# A nanobody against the strand and helix of an FMN-binding domain

The site on this FMN-binding domain-containing protein poses a mixed chemical problem. A strand offers backbone groups for hydrogen bonding but carries charges of both signs, while the neighbouring helix and proline-rich loop are largely nonpolar. A nanobody has to accommodate both kinds of surface within a small area.

Target sequence: MTLALAVLLLTAQNPAAPPAKLVASIARLFGPGTRVDTLRVDTASVLRVSRADSLLGFAAVGNVLGKDQPITFLVAIDPADRLKDVDILVYREPYGGEVAYEPWRRQFRGKSAGDSLRVGKEIRSISGATISVHAVTRGVRRMLSDLTAWHQSGAIR

Starting nanobody: EVQLVESGGGLVRAGGSLRLSCAASLRTSPGTRILMGWFRQDPGKEREFVAAIRLSSGKTSYPDSVKGRFTISKDNARNAVYLQMNNLKPEDTAVYYCAVVLKDLLKQRFYFYWGQGTQVTVSS

Folding the sequences together gives this model.
């Protein structure tokens, strides 16, 4: 796997995010002049983002089933294991795409694995997008939990 | 260690065209691969991917919002890329940023950079 291929096809074999969308998301969240290393843990790939010798955080791409098609999303955490952001990289259905909108996604910012992260509790739903809201919220909760556990155990550092 | 010089922005009427240029000043070792591209940021919105090209293969990528209207091309001798923007619309108004990704084949590592941007304004 070449780095150009890794950048372009980081999740290529599971309804892959276009590499340019992934790069754009990482660059928006962490800024320019950063180094990204791909870490392997269990069967997952985790992106470690740093500038010089300073850790800026971690990111990972996931998929959850919406109504009929996968939703490809990214979770990013800071060094203190708090969500920096959630980004929707690919949405594949005619309805429910409002989960990609910043006002809804910003509800995740600053949350940690200790927060409930449940629709109807900390995360408000979107009329006409309920299935996608629940799917993304579950996916984010699972990935935040995994990233946090890996970081706290030293499996990623 | 990477410098990006963007040019070609400006004011244009809807339906018009502009060509953006970006030259990269790169100090790379043998075995380093280069991906170059363009992003844009609307006032009040998040930065958005616009176009990318792999310098080794010439393979391009675009989002649906610009497919058929924008074309990215390369000049490997100058480590440069160009964005031809046709049939411009007011919603294409943004700061356009050149970006580069450097891939280190030996370490499975990449770096990314972008420039300071060039303003494109499309009037109705």
């Amino acid at each position: 796997m070449t780095l150009a291929l890794a950048v372009l096809l980081l999740t290529a074999q599971n309804p892959a995010a276009p590499p340019a969308k992934l790069v754009a998301s990482i660059a928006r969240l962490f800024g320019p002049g950063t180094r990204v290393d791909t870490l392997r843990v269990d069967t997952a790939s985790v992106l470690r983002v740093s500038r010089a010798d300073s850790l800026l955080g971690f990111a990972a791409v996931g998929n959850v089933l919406g109504k009929d098609q996968p939703i490809t999303f990214l979770v990013a955490i800071d060094p203190a294991d708090r969500l920096k952001d959630v980004d929707i990289l690919v949405y594949r259905e005619p309805y429910g795409g409002e989960v990609a909108y910043e006002p809804w996604r910003r509800q995740f910012r600053g949350k940690s694995a200790g927060d409930s992260l449940r629709v109807g509790k900390e995360i408000r739903s979107i009329s006409g997008a309920t299935i996608s809201v629940h799917a993304v919220t579950r996916g984010v909760r699972r990935m935040l939990s995994d990233l946090t556990a890996w970081h706290q155990s030293g499996a990623i550092r | 260690e990477v410098q990006l010089v963007e040019s070609g922005g400006g004011l244009v009427r809807a339906g018009g065209s502009l060509r953006l240029s970006c030259a990269a000043s790169l100090r790379t070792s043998p075995g380093t691969r280069i991906l170059m591209g363009w992003f844009r940021q609307d006032p009040g919105k998040e930065r958005e991917f616009v176009a990318a090209i792999r310098l080794s293969s010439g393979k391009t990528s675009y989002p649906d919002s610009v497919k058929g209207r924008f074309t990215i091309s390369k000049d490997n001798a100058r480590n440069a890329v160009y964005l031809q923007m046709n049939n411009l619309k007011p919603e294409d108004t943004a700061v356009y940023y050149c970006a580069v990704v450097l891939k280190d084949l030996l370490k499975q590592r990449f770096y990314f950079y972008w420039g300071q941007g060039t303003q494109v304004t499309v009037s109705s």

All structures and effects on binding described here are predicted by computation, and none is measured. Residues are numbered sequentially along each chain, without an antibody numbering scheme.

In the starting design, the binder's third complementarity-determining region (CDR3) runs along the target strand, with F110 and F112 pairing with the target backbone. Binder framework residues F39, F49 and W114 rest against the helix. Each trial modifies the best design so far, called the current lead, and is judged against it.

## The charged face of the strand

The first trial combines Q to E at position 108 with Y to D at position 111, both in CDR3. The glutamine only grazes target T38, and the tyrosine lies against target R35. Computed binding goes up, and the variant becomes the current lead. E108 forms a salt bridge with target R40 and backbone hydrogen bonds with T38, while D111 keeps the contact with R35 and adds a salt bridge to it. Charge complementarity probably explains the gain, although this trial cannot divide the credit between the replacements.

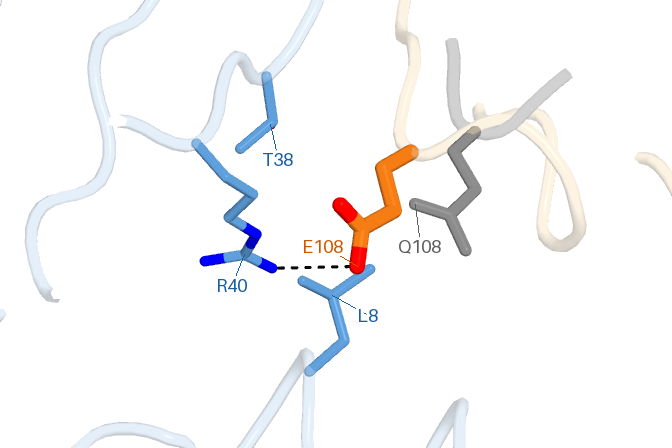
Q to E at position 108, with the old side chain in gray, the new one in orange and target L8, T38 and R40 in blue. Only one of the repeated predictions is pictured each time, with dashes for its possible hydrogen bonds; a bond that most other predictions lack is treated as absent in the text.

Next comes R to S at position 109, where the binder's arginine forms a salt bridge with target D37 and touches the similarly charged target R35. The variant underperforms in silico by a wide margin and cannot be placed reliably on the target. Whatever repulsion the arginine suffers, its pairing with D37 and the contacts of its long side chain appear to matter more.

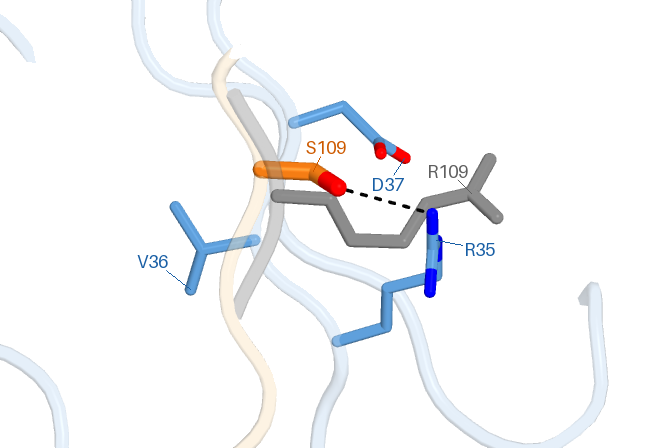
R to S at position 109, beside target R35, V36 and D37.

D to H at position 111 replaces the aspartate paired with target R35. Computed binding goes down. Histidine still touches R35, but the salt bridge disappears and the binder shifts, bringing its F49 against target A20. A mostly neutral ring is probably a poor substitute for a carboxylate here.

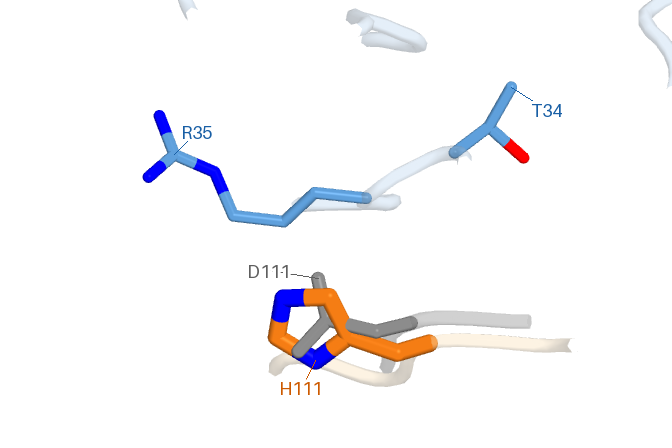
D to H at position 111, near target T34 and R35.

## The margins of the CDR3 contact

L to A at position 106 shortens a CDR3 side chain that has no persistent contact with the target. The variant outperforms the current lead in silico, and A106 is carried forward. Alanine makes no stable contact either, so the contacts do not explain the gain.

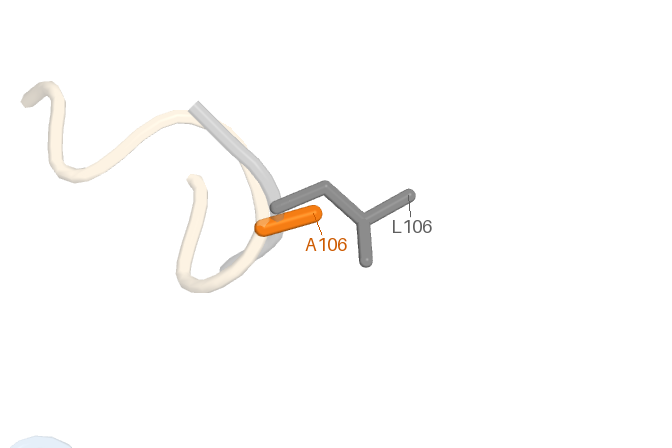
L to A at position 106, with no target residue near enough to be drawn.

The adjacent leucine, which brushes target P15 and A16, is changed by L to F at position 105. Computed binding goes down. Phenylalanine finds no lasting partner, which suggests that added nonpolar bulk is of little use unless its shape suits the target loop.

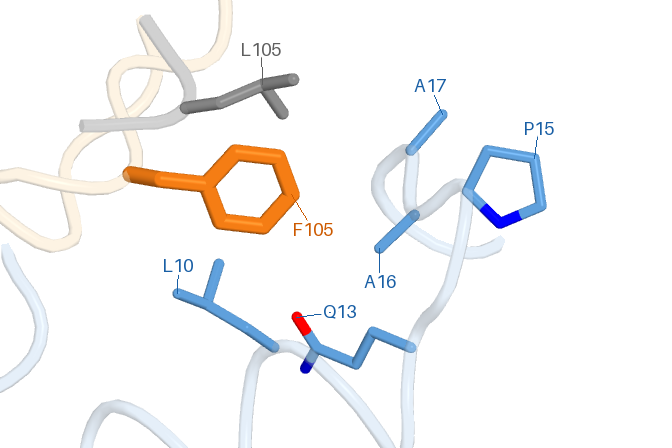
L to F at position 105, with target L10, Q13, P15, A16 and A17.

L to V at position 105 is then paired with Y to P at position 113, altering the same leucine and a tyrosine that rests on target G33. The pair underperforms in silico. Neither new residue holds a target contact, and binder W114 leaves target A27, although binder F39 reaches A27 and binder R47 hydrogen-bonds to the backbone of target R28. Either the shorter valine or proline's constrained backbone could be responsible.

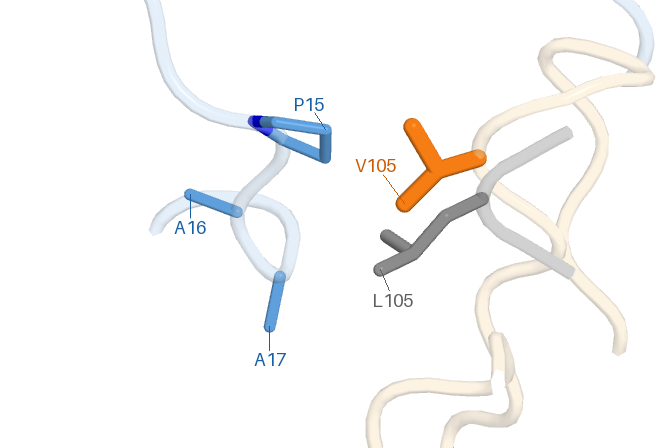
L to V at position 105, next to target P15, A16 and A17.

## The nonpolar surface between strand and helix

F to S at position 110 replaces a CDR3 residue whose ring contacts target P18, V23 and V36 and whose backbone pairs with V36. Computed binding falls steeply, and no dependable bound arrangement emerges. A small polar side chain presumably leaves this hydrophobic patch uncovered.

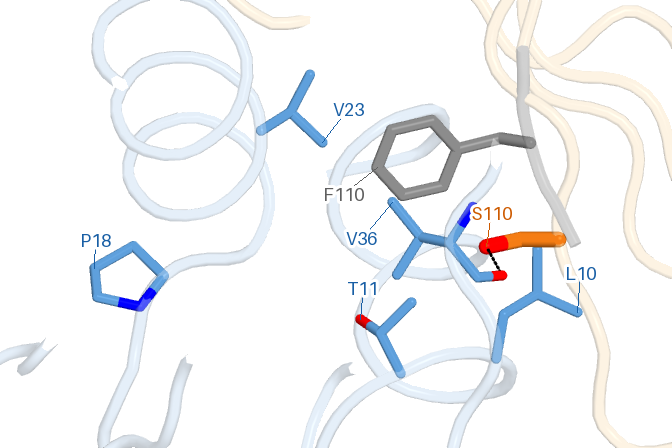
F to S at position 110, among target L10, T11, P18, V23 and V36.

F to M at position 110 exchanges the same ring, with the same contacts, for a flexible thioether chain. This variant outperforms the current lead in silico and takes its place. Methionine keeps both the backbone pairing and the contact with target V36. Elsewhere, binder L35 meets target V23 and binder F39 meets target A27, while binder Y113 loosens from target G33. Methionine may preserve the nonpolar character that serine lacks while letting the binder settle against the helix.

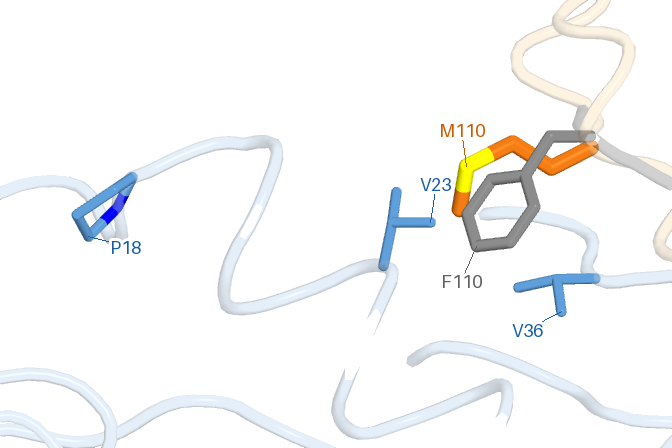
F to M at position 110, with target P18, V23 and V36.

In CDR1, L to I at position 35 moves the branch point of the side chain now touching target V23. Computed binding is essentially unchanged, and leucine stays. Isoleucine makes no persistent contact and binder V101 also loses V23, so these particular contacts seem to contribute little.

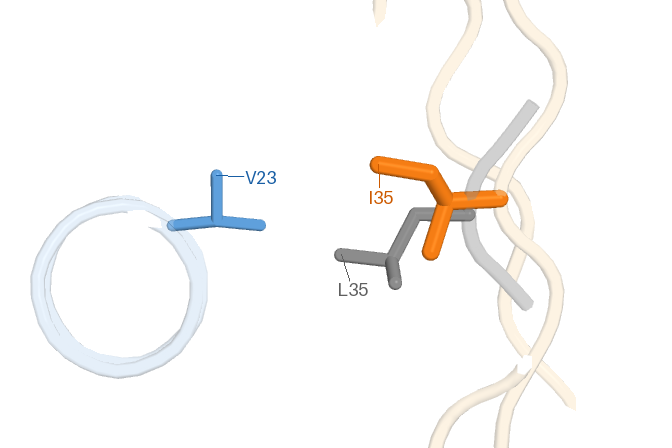
L to I at position 35, near target V23.

## The paired strand and its surroundings

Y returns to CDR3 through D to Y at position 111, replacing the salt-bridge partner of target R35. The variant underperforms heavily in silico, and its placement becomes uncertain. This isolated reversal supports a contribution from the aspartate itself. Because the starting design does dock with tyrosine, the size of the penalty may depend on the surrounding replacements.

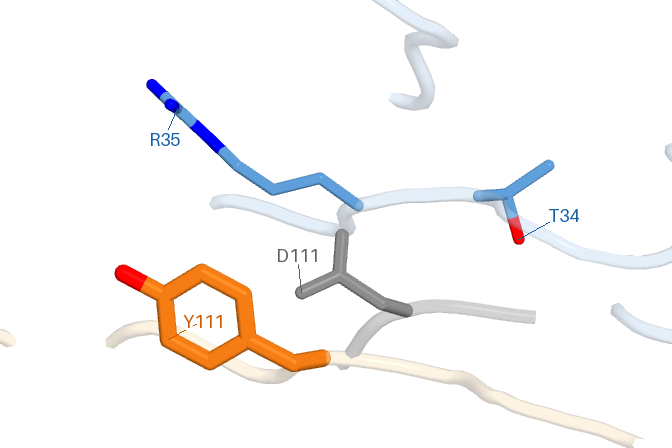
D to Y at position 111, beside target T34 and R35.

The next trial joins S to R at position 61, a CDR2 site in glancing contact with target A20, to D to G at position 111, opposite target R35. Computed binding goes down sharply, with no reliable complex predicted. Glycine removes the charge and may loosen the paired backbone, but crowding by the new arginine could also contribute.

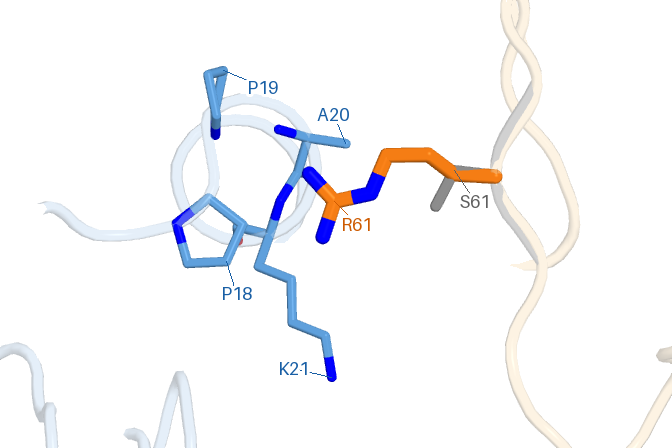
S to R at position 61, with the variant laid onto the earlier design's pose near target P18, P19, A20 and K21.

D to L at position 111 swaps the acid facing target R35 for a nonpolar side chain of similar shape. It underperforms in silico. Leucine lies against R35 and binder R47 gains contact with target R28, but the salt bridge is gone. As with histidine, touching R35 seems insufficient without an opposite charge.

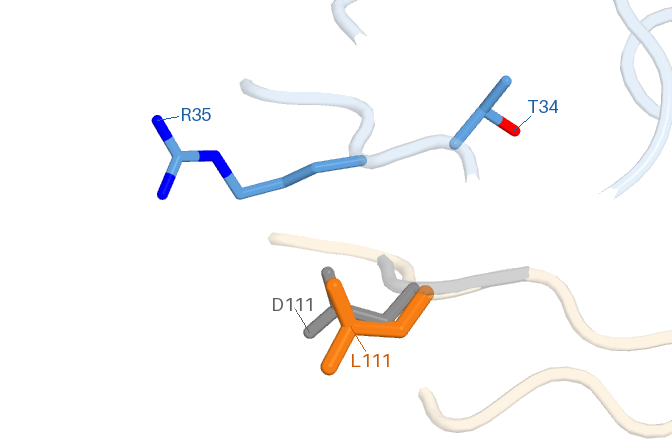
D to L at position 111, with target T34 and R35.

Y to L at position 113 replaces a tyrosine that by now only skims target G33. The variant performs about level with the current lead in silico and is not retained. Leucine has no lasting contact, and the aromatic ring appears dispensable in this design.

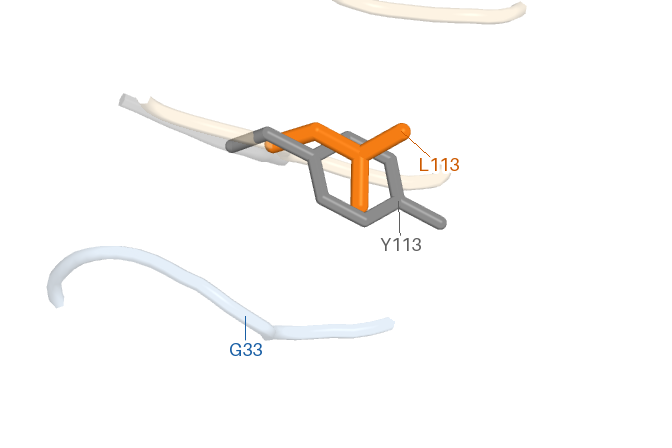
Y to L at position 113, near target G33.

D to T at position 111 is tested together with F to L at position 112. The aspartate pairs with target R35, while the phenylalanine nestles among target V23, I26, A27 and V36 and bonds through its backbone to G33 and T34. Computed binding drops markedly. Threonine scarcely reaches T34 and R35, and leucine keeps the backbone bonds but, of the nonpolar contacts, only A27. Binder F39 loses target A27 and binder E108 loses a hydrogen bond to target T38, while binder F49 and R109 gain contact with target A20 and D37, respectively. Lost charge pairing and reduced burial are both plausible causes, and the trial does not separate them.

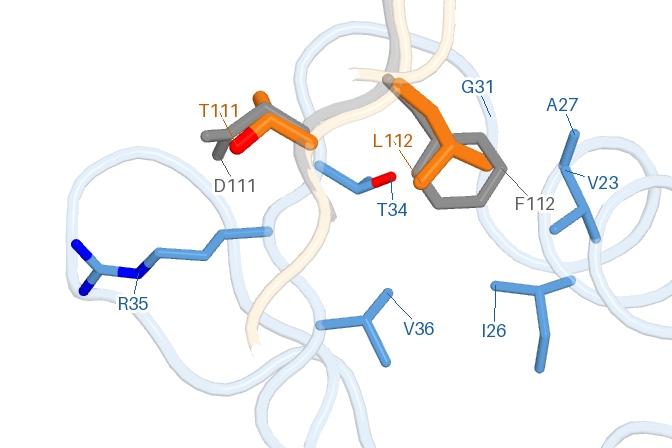
F to L at position 112 and D to T at position 111, with target V23, I26, A27, G31, T34, R35 and V36.

M to D at position 110 puts an acid where methionine touches and pairs with target V36. The variant greatly underperforms in silico and has no well-defined docking position. Like serine, aspartate is probably too short and polar for this patch. Neighbouring side chains on a strand point in opposite directions, which may explain why an acid suits position 111 but not 110.

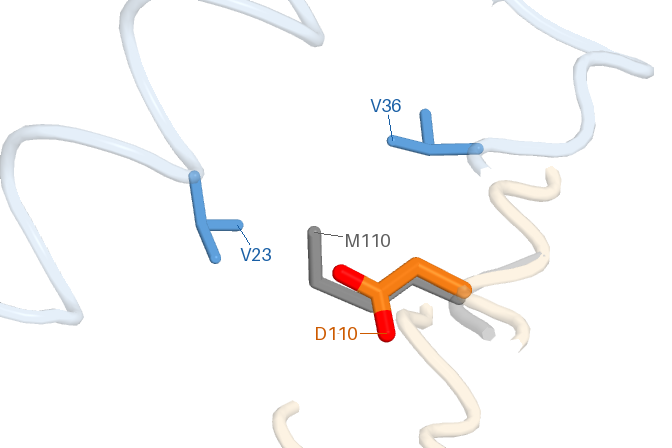
M to D at position 110, with the variant superimposed on the earlier design's pose beside target V23 and V36.

## The proline-rich loop and adjoining helix

K to M at position 103 changes a CDR3 lysine with no sustained target contact. Computed binding goes up, and the replacement joins the current lead. Methionine lies against target P18. Binder M110 also reaches P18, binder R54 hydrogen-bonds to its backbone, and binder L105 meets target A17. An uncharged chain probably suits the proline ring better and helps nearby residues close around the loop.

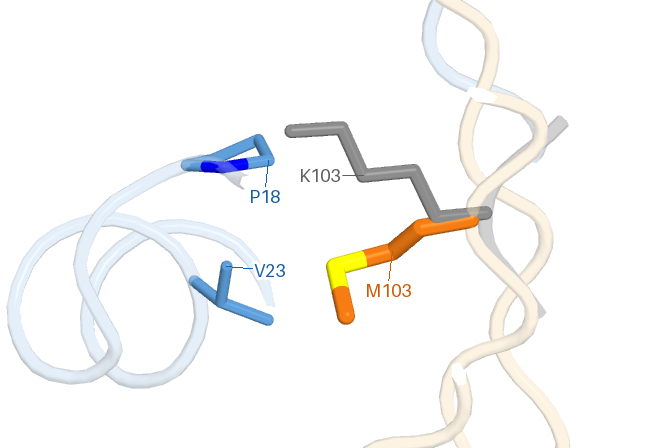
K to M at position 103, near target P18 and V23.

In CDR2, R to V at position 54 replaces the arginine bonded to the backbone of target P18. The variant underperforms in silico. Valine holds no target contact, binder M103 loses P18, and binder F39 and R47 lose their interactions with target R28. The arginine's reach and hydrogen bond may therefore steady more of the interface than the loop alone.

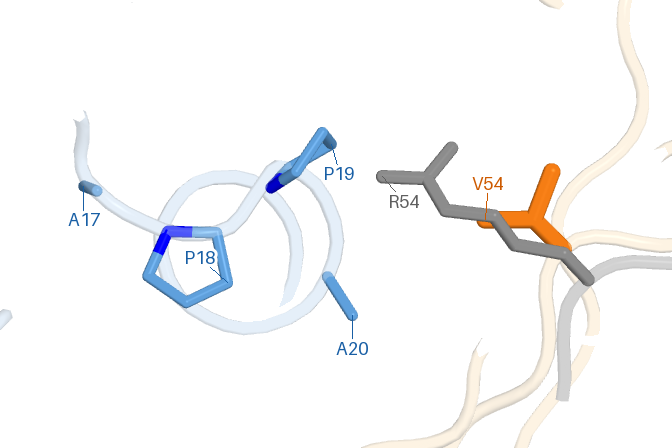
R to V at position 54, with target A17, P18, P19 and A20.

V to F at position 101 is combined with R to S at position 109. The valine touches target V23, and the arginine lies along target R35 while pairing with D37. Computed binding goes far down, leaving no trustworthy placement. The serine replacement causes a large loss by itself in the earlier trial and could suffice here, so the effect of phenylalanine remains unknown.

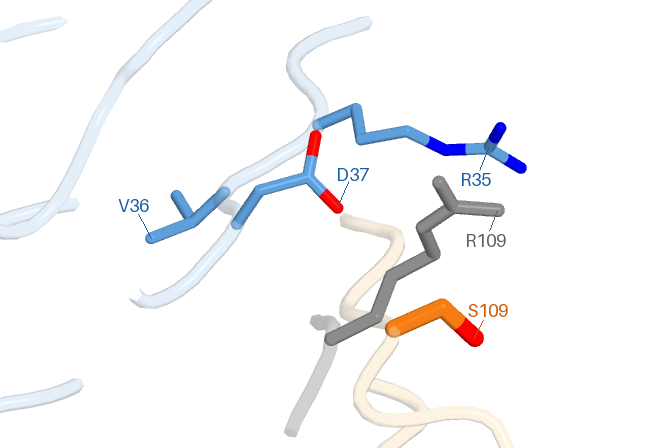
R to S at position 109, with the variant overlaid on the earlier design's pose near target R35, V36 and D37.

## The interface as a whole

The best design overall carries K to M at position 103, L to A at 106, Q to E at 108, F to M at 110 and Y to D at 111. It far outperforms the starting nanobody in silico, and its interface is predicted with confidence.

Final sequence: EVQLVESGGGLVRAGGSLRLSCAASLRTSPGTRILMGWFRQDPGKEREFVAAIRLSSGKTSYPDSVKGRFTISKDNARNAVYLQMNNLKPEDTAVYYCAVVLMDLAKERMDFYWGQGTQVTVSS

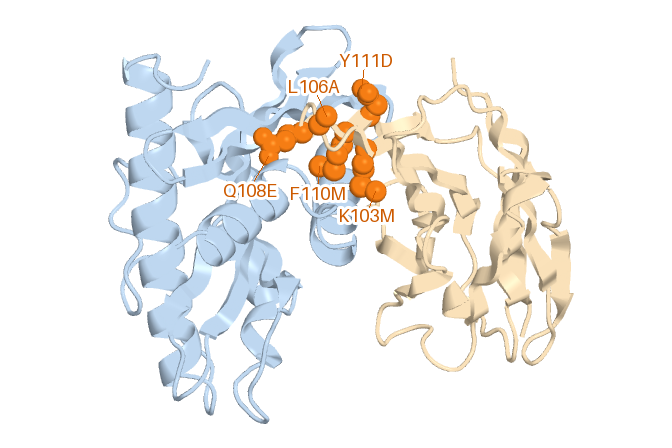
The whole final complex, with the target in pale blue, the binder in pale orange and side chains that differ from the start as orange spheres.

The predictions favor a binder whose positions 108 to 112 pair with the target backbone and match the local chemistry residue by residue. Among the charged positions, they favor aspartate at 111 against target R35 and arginine at 109 against target D37. Glutamate at 108 complements target R40, although it is never tested alone. Among the nonpolar positions, they favor methionine at 110 over target V36 and, on less isolated evidence, phenylalanine at 112 between strand and helix. Around the target's P18 loop, the preferred binder residues are methionine at 103, arginine at 54 and leucine at 105, while alanine at 106 helps for reasons the contacts do not reveal.

Binder position 35 tolerates isoleucine and position 113 tolerates leucine. The changes predicted to weaken binding are small polar or acidic residues at 110, loss of the negative charge at 111, short neutral replacements for the arginines at 54 and 109, and phenylalanine at 105.